Student: The target is triosephosphate isomerase from Betaproteobacteria: MRPKLVVGNWKMNGSRAGNATLVAGLLAGLDGANASCAVCVPAPYLPQCEQLLAGTPVAWGAQDVSQHASGAYTGEVSAAMLADFSCRYVIVGHSERRAYHGESSELVAHKAKAALEAGLTPIVCVGETLDQREAGQTASVVGSQLAAVLELLDDAQVEKIVVAYEPVWAIGTGRNATPEMAQEVHAQLRMQLKERSVQAGASVAILYGGSMKPDNAKELMAQPDIDGGLVGGAALKAADFLAILHAA

The starting minibinder is: QSPKERLLKRLRARAERLVEQAEAVNDEIQALDRELRRRRRERGGDDEDDDDEEEREIRRERRRLARIQARLQAELMRTARRILALRAQ

Modelled complex:
Amino acid sequence: MRPKLVVGNWKMNGSRAGNATLVAGLLAGLDGANASCAVCVPAPYLPQCEQLLAGTPVAWGAQDVSQHASGAYTGEVSAAMLADFSCRYVIVGHSERRAYHGESSELVAHKAKAALEAGLTPIVCVGETLDQREAGQTASVVGSQLAAVLELLDDAQVEKIVVAYEPVWAIGTGRNATPEMAQEVHAQLRMQLKERSVQAGASVAILYGGSMKPDNAKELMAQPDIDGGLVGGAALKAADFLAILHAA
Amino acid sequence: QSPKERLLKRLRARAERLVEQAEAVNDEIQALDRELRRRRRERGGDDEDDDDEEEREIRRERRRLARIQARLQAELMRTARRILALRAQ
């Protein structure tokens, strides 16, 4: 039985004062939750997260990482720098980066490998656009995106990733992503992991990264292959994020 | 309910109220910051030496709210740490 994991993706939101309130609210309300939780924050707030969350049940992470170890990559942050702030997680291949910054699945694979080599847990995002789903291409798109990462990793590394399924057409749009539709894709990703490694199929968490909210979280996380959420907008209010966490 | 469970319930309720209060204060500060930016655009970039009495009042209110925000956040974190400590027992 896989433990549940709920990860808050703050995206490009936050302030020093607002973050302090959000984080303290999370800490005050964790009692009784059976799921693990983390927050993935903009890089400027990683020192704040370390100061406020170290020694607590809440882990933290970053929203991107360089495939490179160091050097003339102005603006990038290496996996070693993230580890220096005791990050547990890093999001790689988020749909917004694939869409707005042209990140290829090959680049995402190298970012995941760099994260693993520094002792971080990469949250590998996969997902199809609306056009791809309407063309019947969901299975091939998400399958190839995950395959690019799995092909670069050895067996021990594959067991240490987290996967997030983002139906891009449902993120922040109000479009219907039924629990059954999400489960179909999660089951495919589970089978793909299992075909690579029986242990990875059993143990790797596959998070739902669409519109998870307090009112649908229980139904979504009741699905056999939905092990939690990668939560956007609802992660920006302590009450909403806690409601999702307690629905696990 | 045990005395510990009753205390935890009270502390959680207090934390919820503190979060709501801190979020409301933050929203007020953000609204004042938007108003200050709007006034600067309308003045065409006038510097601080052309004081608008209403703008000075806005900045004074913002400082007052920032002090309230800091107090709420400190109390909220103290409450959160009390909850964590009780649950670790």

Tutor: All structures and binding effects here are computed estimates, not measurements.

Student: Does the binder attach better after Ala22Met and Arg87Gln?

Tutor: No, it is predicted to attach less well, so both are dropped. Binder Gln87 replaces a salt bridge to target Asp31 with a hydrogen bond, while Met22, like alanine, rests on target Thr21. Nearby contacts also shift, and neither mutation can be blamed alone.

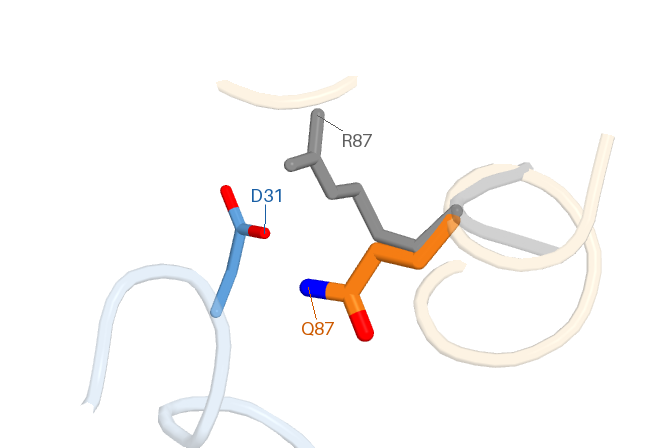
Arg87Gln beside target Asp31, with the old side chain gray, the new one orange and the target blue. The close-ups each come from a single predicted structure, whose polar contacts are dashed; some don't hold up in repeat predictions, and the text doesn't count them.

Student: Claim: Val19Leu with Arg87Gln beats the starting design. Agree or disagree?

Tutor: Agree, it is predicted to bind better, and both mutations carry forward. Binder Val19 only grazes the target, whereas the longer leucine reaches target Gly25 and Ala238. That packing plausibly outweighs the lost salt bridge to target Asp31.

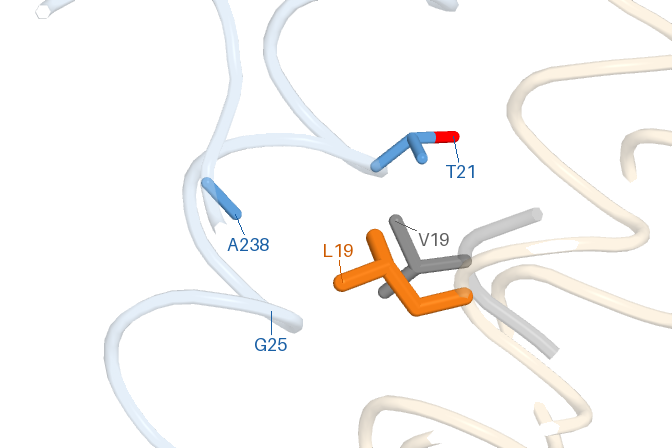
Val19Leu with target Thr21, Gly25 and Ala238.

Student: Consider Glu23Asp with Leu84Ile. Does it raise, lower or preserve binding?

Tutor: It lowers predicted binding relative to the best design so far. Binder Leu84 lies against target Leu27, Thr56 and Pro57, but isoleucine, branching nearer the backbone, keeps only Leu27. Binder position 23 makes little contact either way, so the lost packing is the likelier cause.

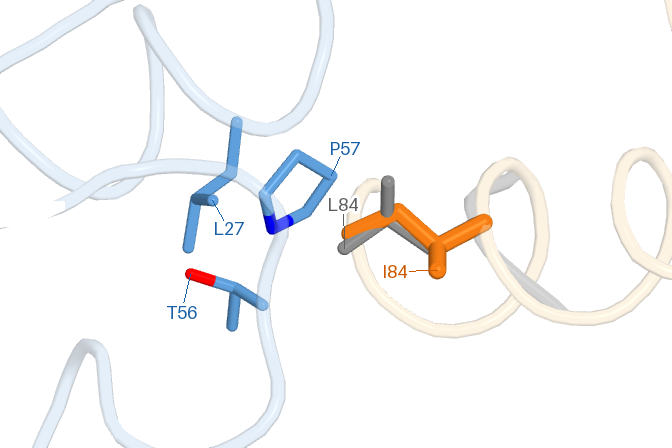
Leu84Ile with target Leu27, Thr56 and Pro57.

Student: True or false: Ala80Ile would cost some binding.

Tutor: True, predicted binding falls sharply, and no reliable bound arrangement emerges. Binder Ala80 sets its methyl group against target Leu27 and Ala28, where there is probably no room for isoleucine.

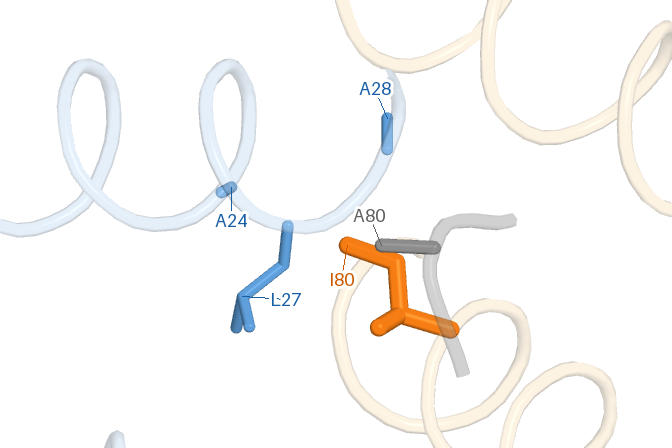
Ala80Ile with target Ala24, Leu27 and Ala28.

Student: How do Ala15Thr and Arg81Leu affect the thermodynamic favourability of binding?

Tutor: It is predicted to go far down, leaving the binder's placement uncertain. Beforehand, binder Ala15 only brushes target Ala28, and Arg81 only brushes target Gln51 and Leu52. Such faint contacts do not explain the loss.

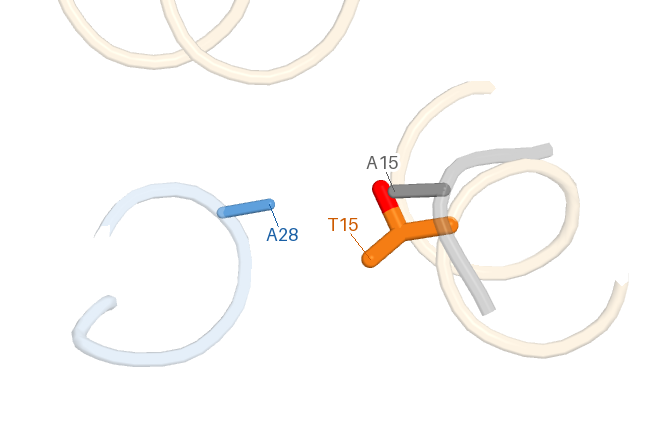
Ala15Thr with target Ala28.

Student: Does the binder attach better after Gln73Asn?

Tutor: Yes, it is predicted to, and this becomes the best design so far. On the binder's second helix, Asn73 keeps the hydrogen bonds to target Thr21 and the Ala17 backbone. It still packs against target Ala20 and Thr21, though no longer Ala17. The shorter amide may give up less flexibility to make the same bonds.

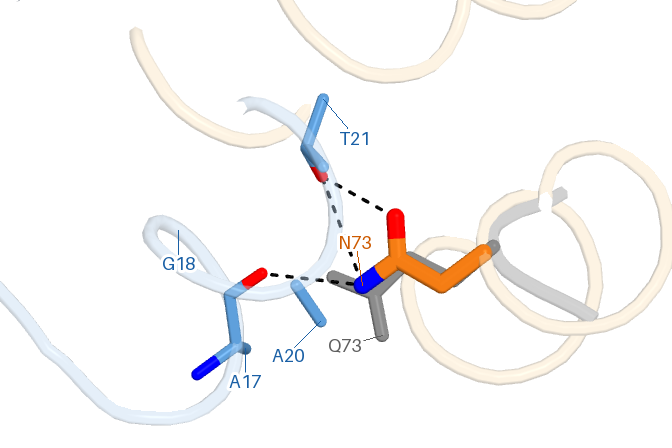
Gln73Asn with target Ala17, Gly18, Ala20 and Thr21.

Student: Claim: Ala15Leu with Met77Phe beats the best design so far. Agree or disagree?

Tutor: Disagree; it is predicted to bind far worse, with no dependable complex. Binder Met77 fits among target Ala24, Leu27 and Leu52, where a rigid ring may adapt poorly. Binder Leu15 also adds bulk near target Ala28, so either could be responsible.

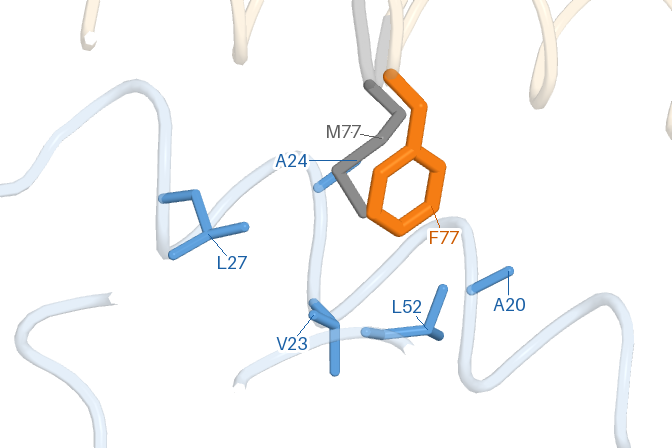
Met77Phe with target Ala20, Val23, Ala24, Leu27 and Leu52.

Student: Do Arg12Ile and Leu76Lys raise, lower or preserve binding?

Tutor: They greatly lower predicted binding, and the binder has no clear placement. Isoleucine cannot reproduce binder Arg12's salt bridge to target Asp31, and lysine brings a charge where Leu76 meets nonpolar target Ala24. Both could hurt.

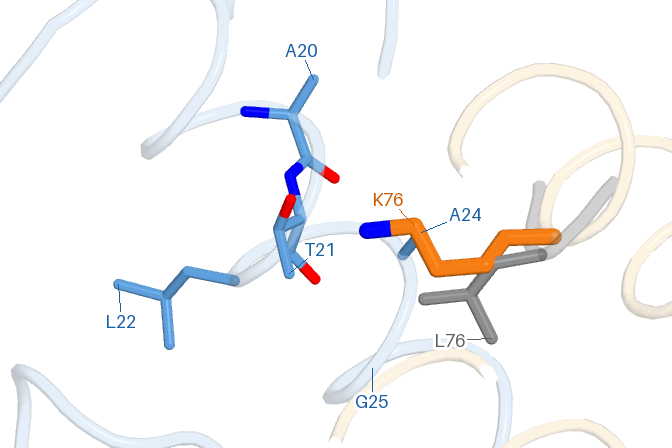
Leu76Lys laid onto the earlier design's pose, with target Ala20, Thr21, Ala24 and Gly25.

Student: True or false: Leu19Ala with Leu84Asp would cost some binding.

Tutor: True, the predicted loss is large, and the bound geometry is unresolved. Alanine probably gives up binder Leu19's reach to target Gly25 and Ala238. Aspartate puts a charge where Leu84 covers target Leu27, Thr56 and Pro57, and burying an unpaired charge is generally costly.

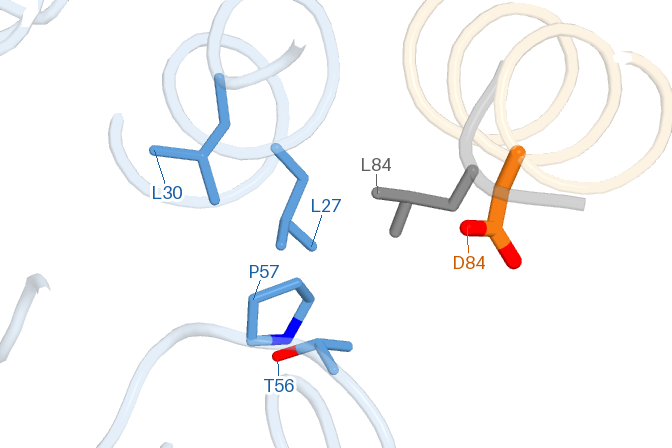
Leu84Asp with target Leu27, Leu30, Thr56 and Pro57.

Student: How is the favourability of binding affected by Ala22Gly and Ala80Glu?

Tutor: It drops steeply in the prediction, with no trustworthy complex. Glycine removes the methyl resting on target Thr21 and may loosen the binder's first helix. Glutamate adds size and charge against target Leu27 and Ala28, where space already seems tight.

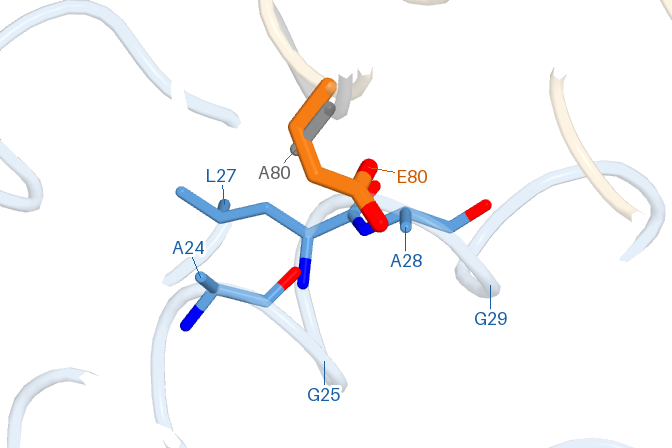
Ala80Glu laid onto the earlier design's pose, with target Ala24, Leu27 and Ala28.

Student: After Arg12Lys and Gln69Leu, does the binder attach better?

Tutor: Yes, predicted attachment improves, and both join the best design so far. Binder Lys12 preserves the salt bridge to target Asp31, and Leu69 touches target Ala17 as glutamine does. Leucine may suit that nonpolar neighbour better, but the unchanged contacts do not reveal which mutation helps.

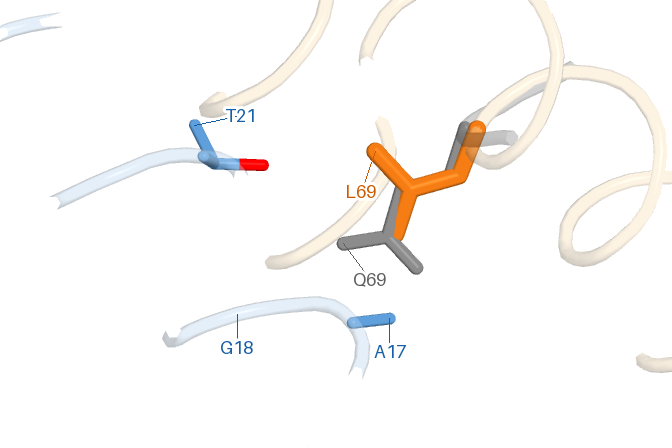
Gln69Leu with target Ala17, Gly18 and Thr21.

Student: Claim: Asp27Thr with Leu76Lys makes a better binder. Agree or disagree?

Tutor: Disagree; predicted binding is far worse, and no arrangement is convincing. Threonine lacks the charge for binder Asp27's salt bridge to target Lys237, while lysine again replaces the leucine on target Ala24. Both Lys76 designs fare badly, but each also removes a salt bridge, so lysine's share is uncertain.

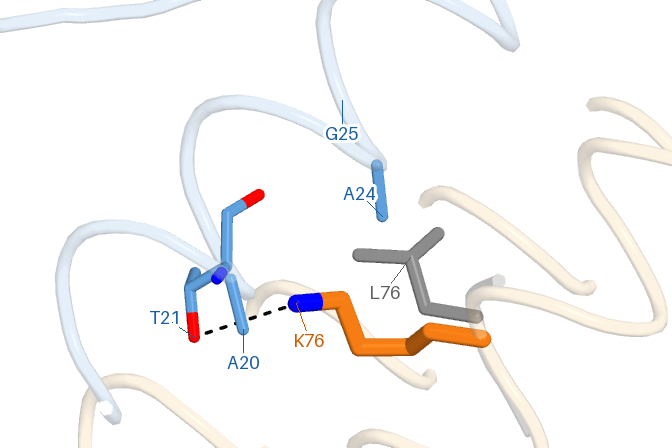
Leu76Lys with target Ala20, Thr21, Ala24 and Gly25.

Student: Consider Ala80Arg. Does it raise, lower or preserve binding?

Tutor: It lowers predicted binding severely, and the binder cannot be reliably placed. Nonpolar, negative and positive replacements for binder Ala80 have now all fared badly, though glutamate came with another mutation. That suggests size is the problem beside target Leu27 and Ala28.

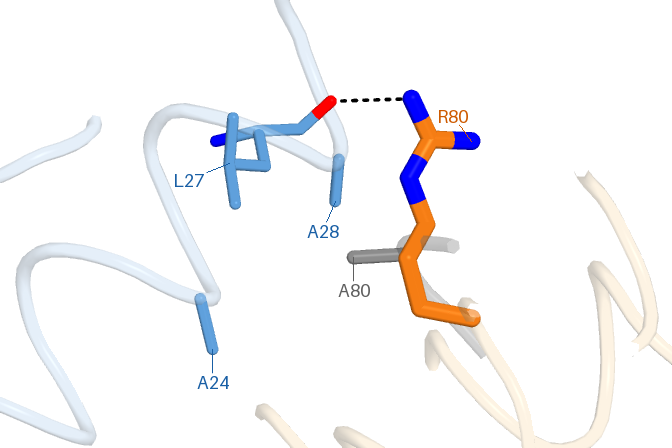
Ala80Arg with target Ala24, Leu27 and Ala28.

Student: True or false: Leu19Arg with Asn73Trp would cost some binding.

Tutor: True, much of the predicted binding is lost, with no well-defined complex. Arginine brings a long, charged chain to binder Leu19's spot on target Gly25 and Ala238. Bulky tryptophan is unlikely to reproduce Asn73's hydrogen bonds to target Ala17 and Thr21. Their effects cannot be separated.

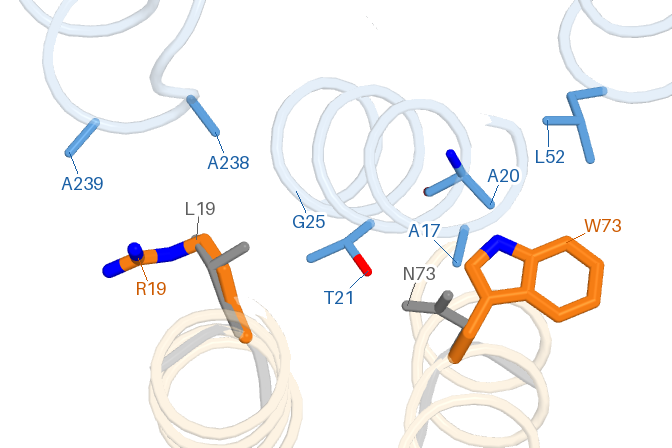
Asn73Trp and Leu19Arg with target Ala17, Ala20, Thr21, Gly25 and Ala238.

Student: What do Asn73Ser and Met77Phe do to the favourability of binding?

Tutor: Computed favourability goes far down. Binder Ser73 loses both hydrogen bonds and merely skims target Ala20 and Thr21. Phe77 keeps methionine's partners and adds target Ala20 and Val23, so more contact need not mean a better design. The lost bonds may be responsible, although the ring is also suspect, since both designs containing it do poorly.

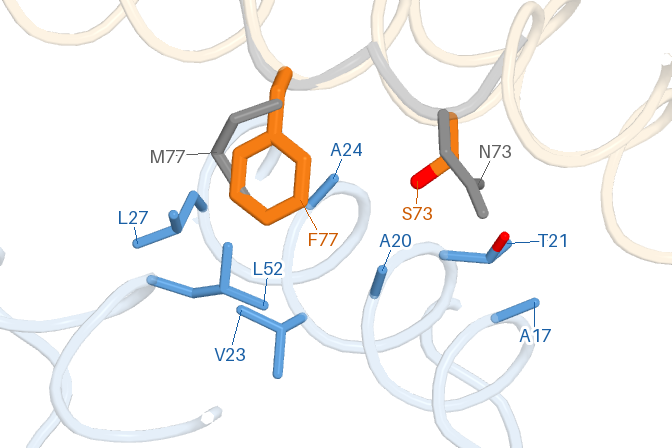
Met77Phe and Asn73Ser with target Ala17, Ala20, Thr21, Val23, Ala24, Leu27 and Leu52.

Student: Does the binder attach better after Arg81Lys?

Tutor: No, it is predicted to attach about as before, so arginine stays. Binder Lys81 loses arginine's hydrogen bond to the target Leu52 backbone, and binder Leu84 loses its packing against target Thr56. Neither contact appears essential.

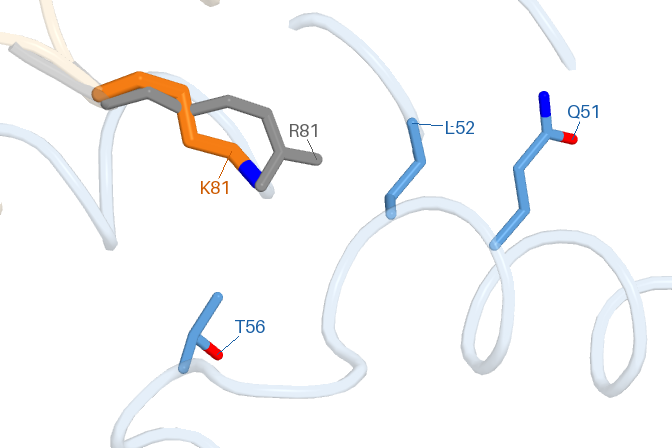
Arg81Lys with target Gln51, Leu52 and Thr56.

Student: Which design is best overall?

Tutor: The one carrying Arg12Lys, Val19Leu, Gln69Leu, Gln73Asn and Arg87Gln. It is predicted to bind far better than the start, with a confidently modelled interface: QSPKERLLKRLKARAERLLEQAEAVNDEIQALDRELRRRRRERGGDDEDDDDEEEREIRRERRRLARILARLNAELMRTARRILALQAQ

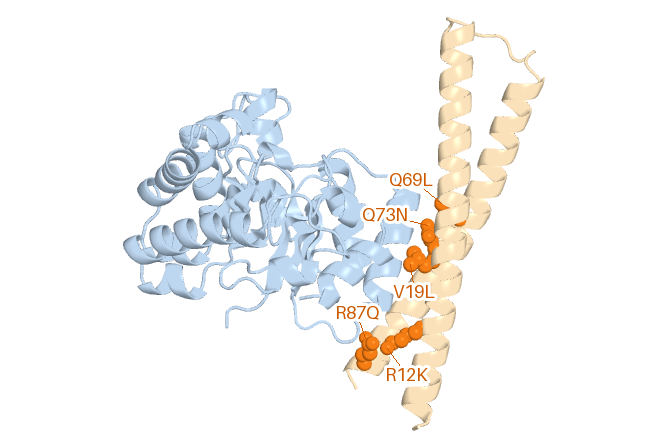
The final complex, with the target pale blue, the binder pale orange and side chains that differ from the start as orange spheres.

Student: What does this target want from a binder?

Tutor: The predictions favour a closely fitting nonpolar face. On the binder's second helix, Leu76, Met77, Ala80, Ile83 and Leu84 cover target Ala24, Leu27, Ala28, Leu52, Thr56 and Pro57, while Leu69 meets target Ala17. From the first helix, Leu19 reaches target Gly25 and Ala238, and Ala22 rests on target Thr21.

Around that face, they favour a short amide at binder position 73, bonding to target Thr21 and the Ala17 backbone. The best design also keeps a positive residue at 12 for target Asp31 and a negative one at 27 for target Lys237. Binder position 87 can do without its charge, and 81 accepts lysine.

The clearest thing to avoid is enlarging binder Ala80. Less certainly, because the evidence comes from paired mutations, the predictions disfavour charges at 19, 76 and 84, alanine at 19, isoleucine at 84, phenylalanine at 77, larger residues at 15, and serine or tryptophan at 73.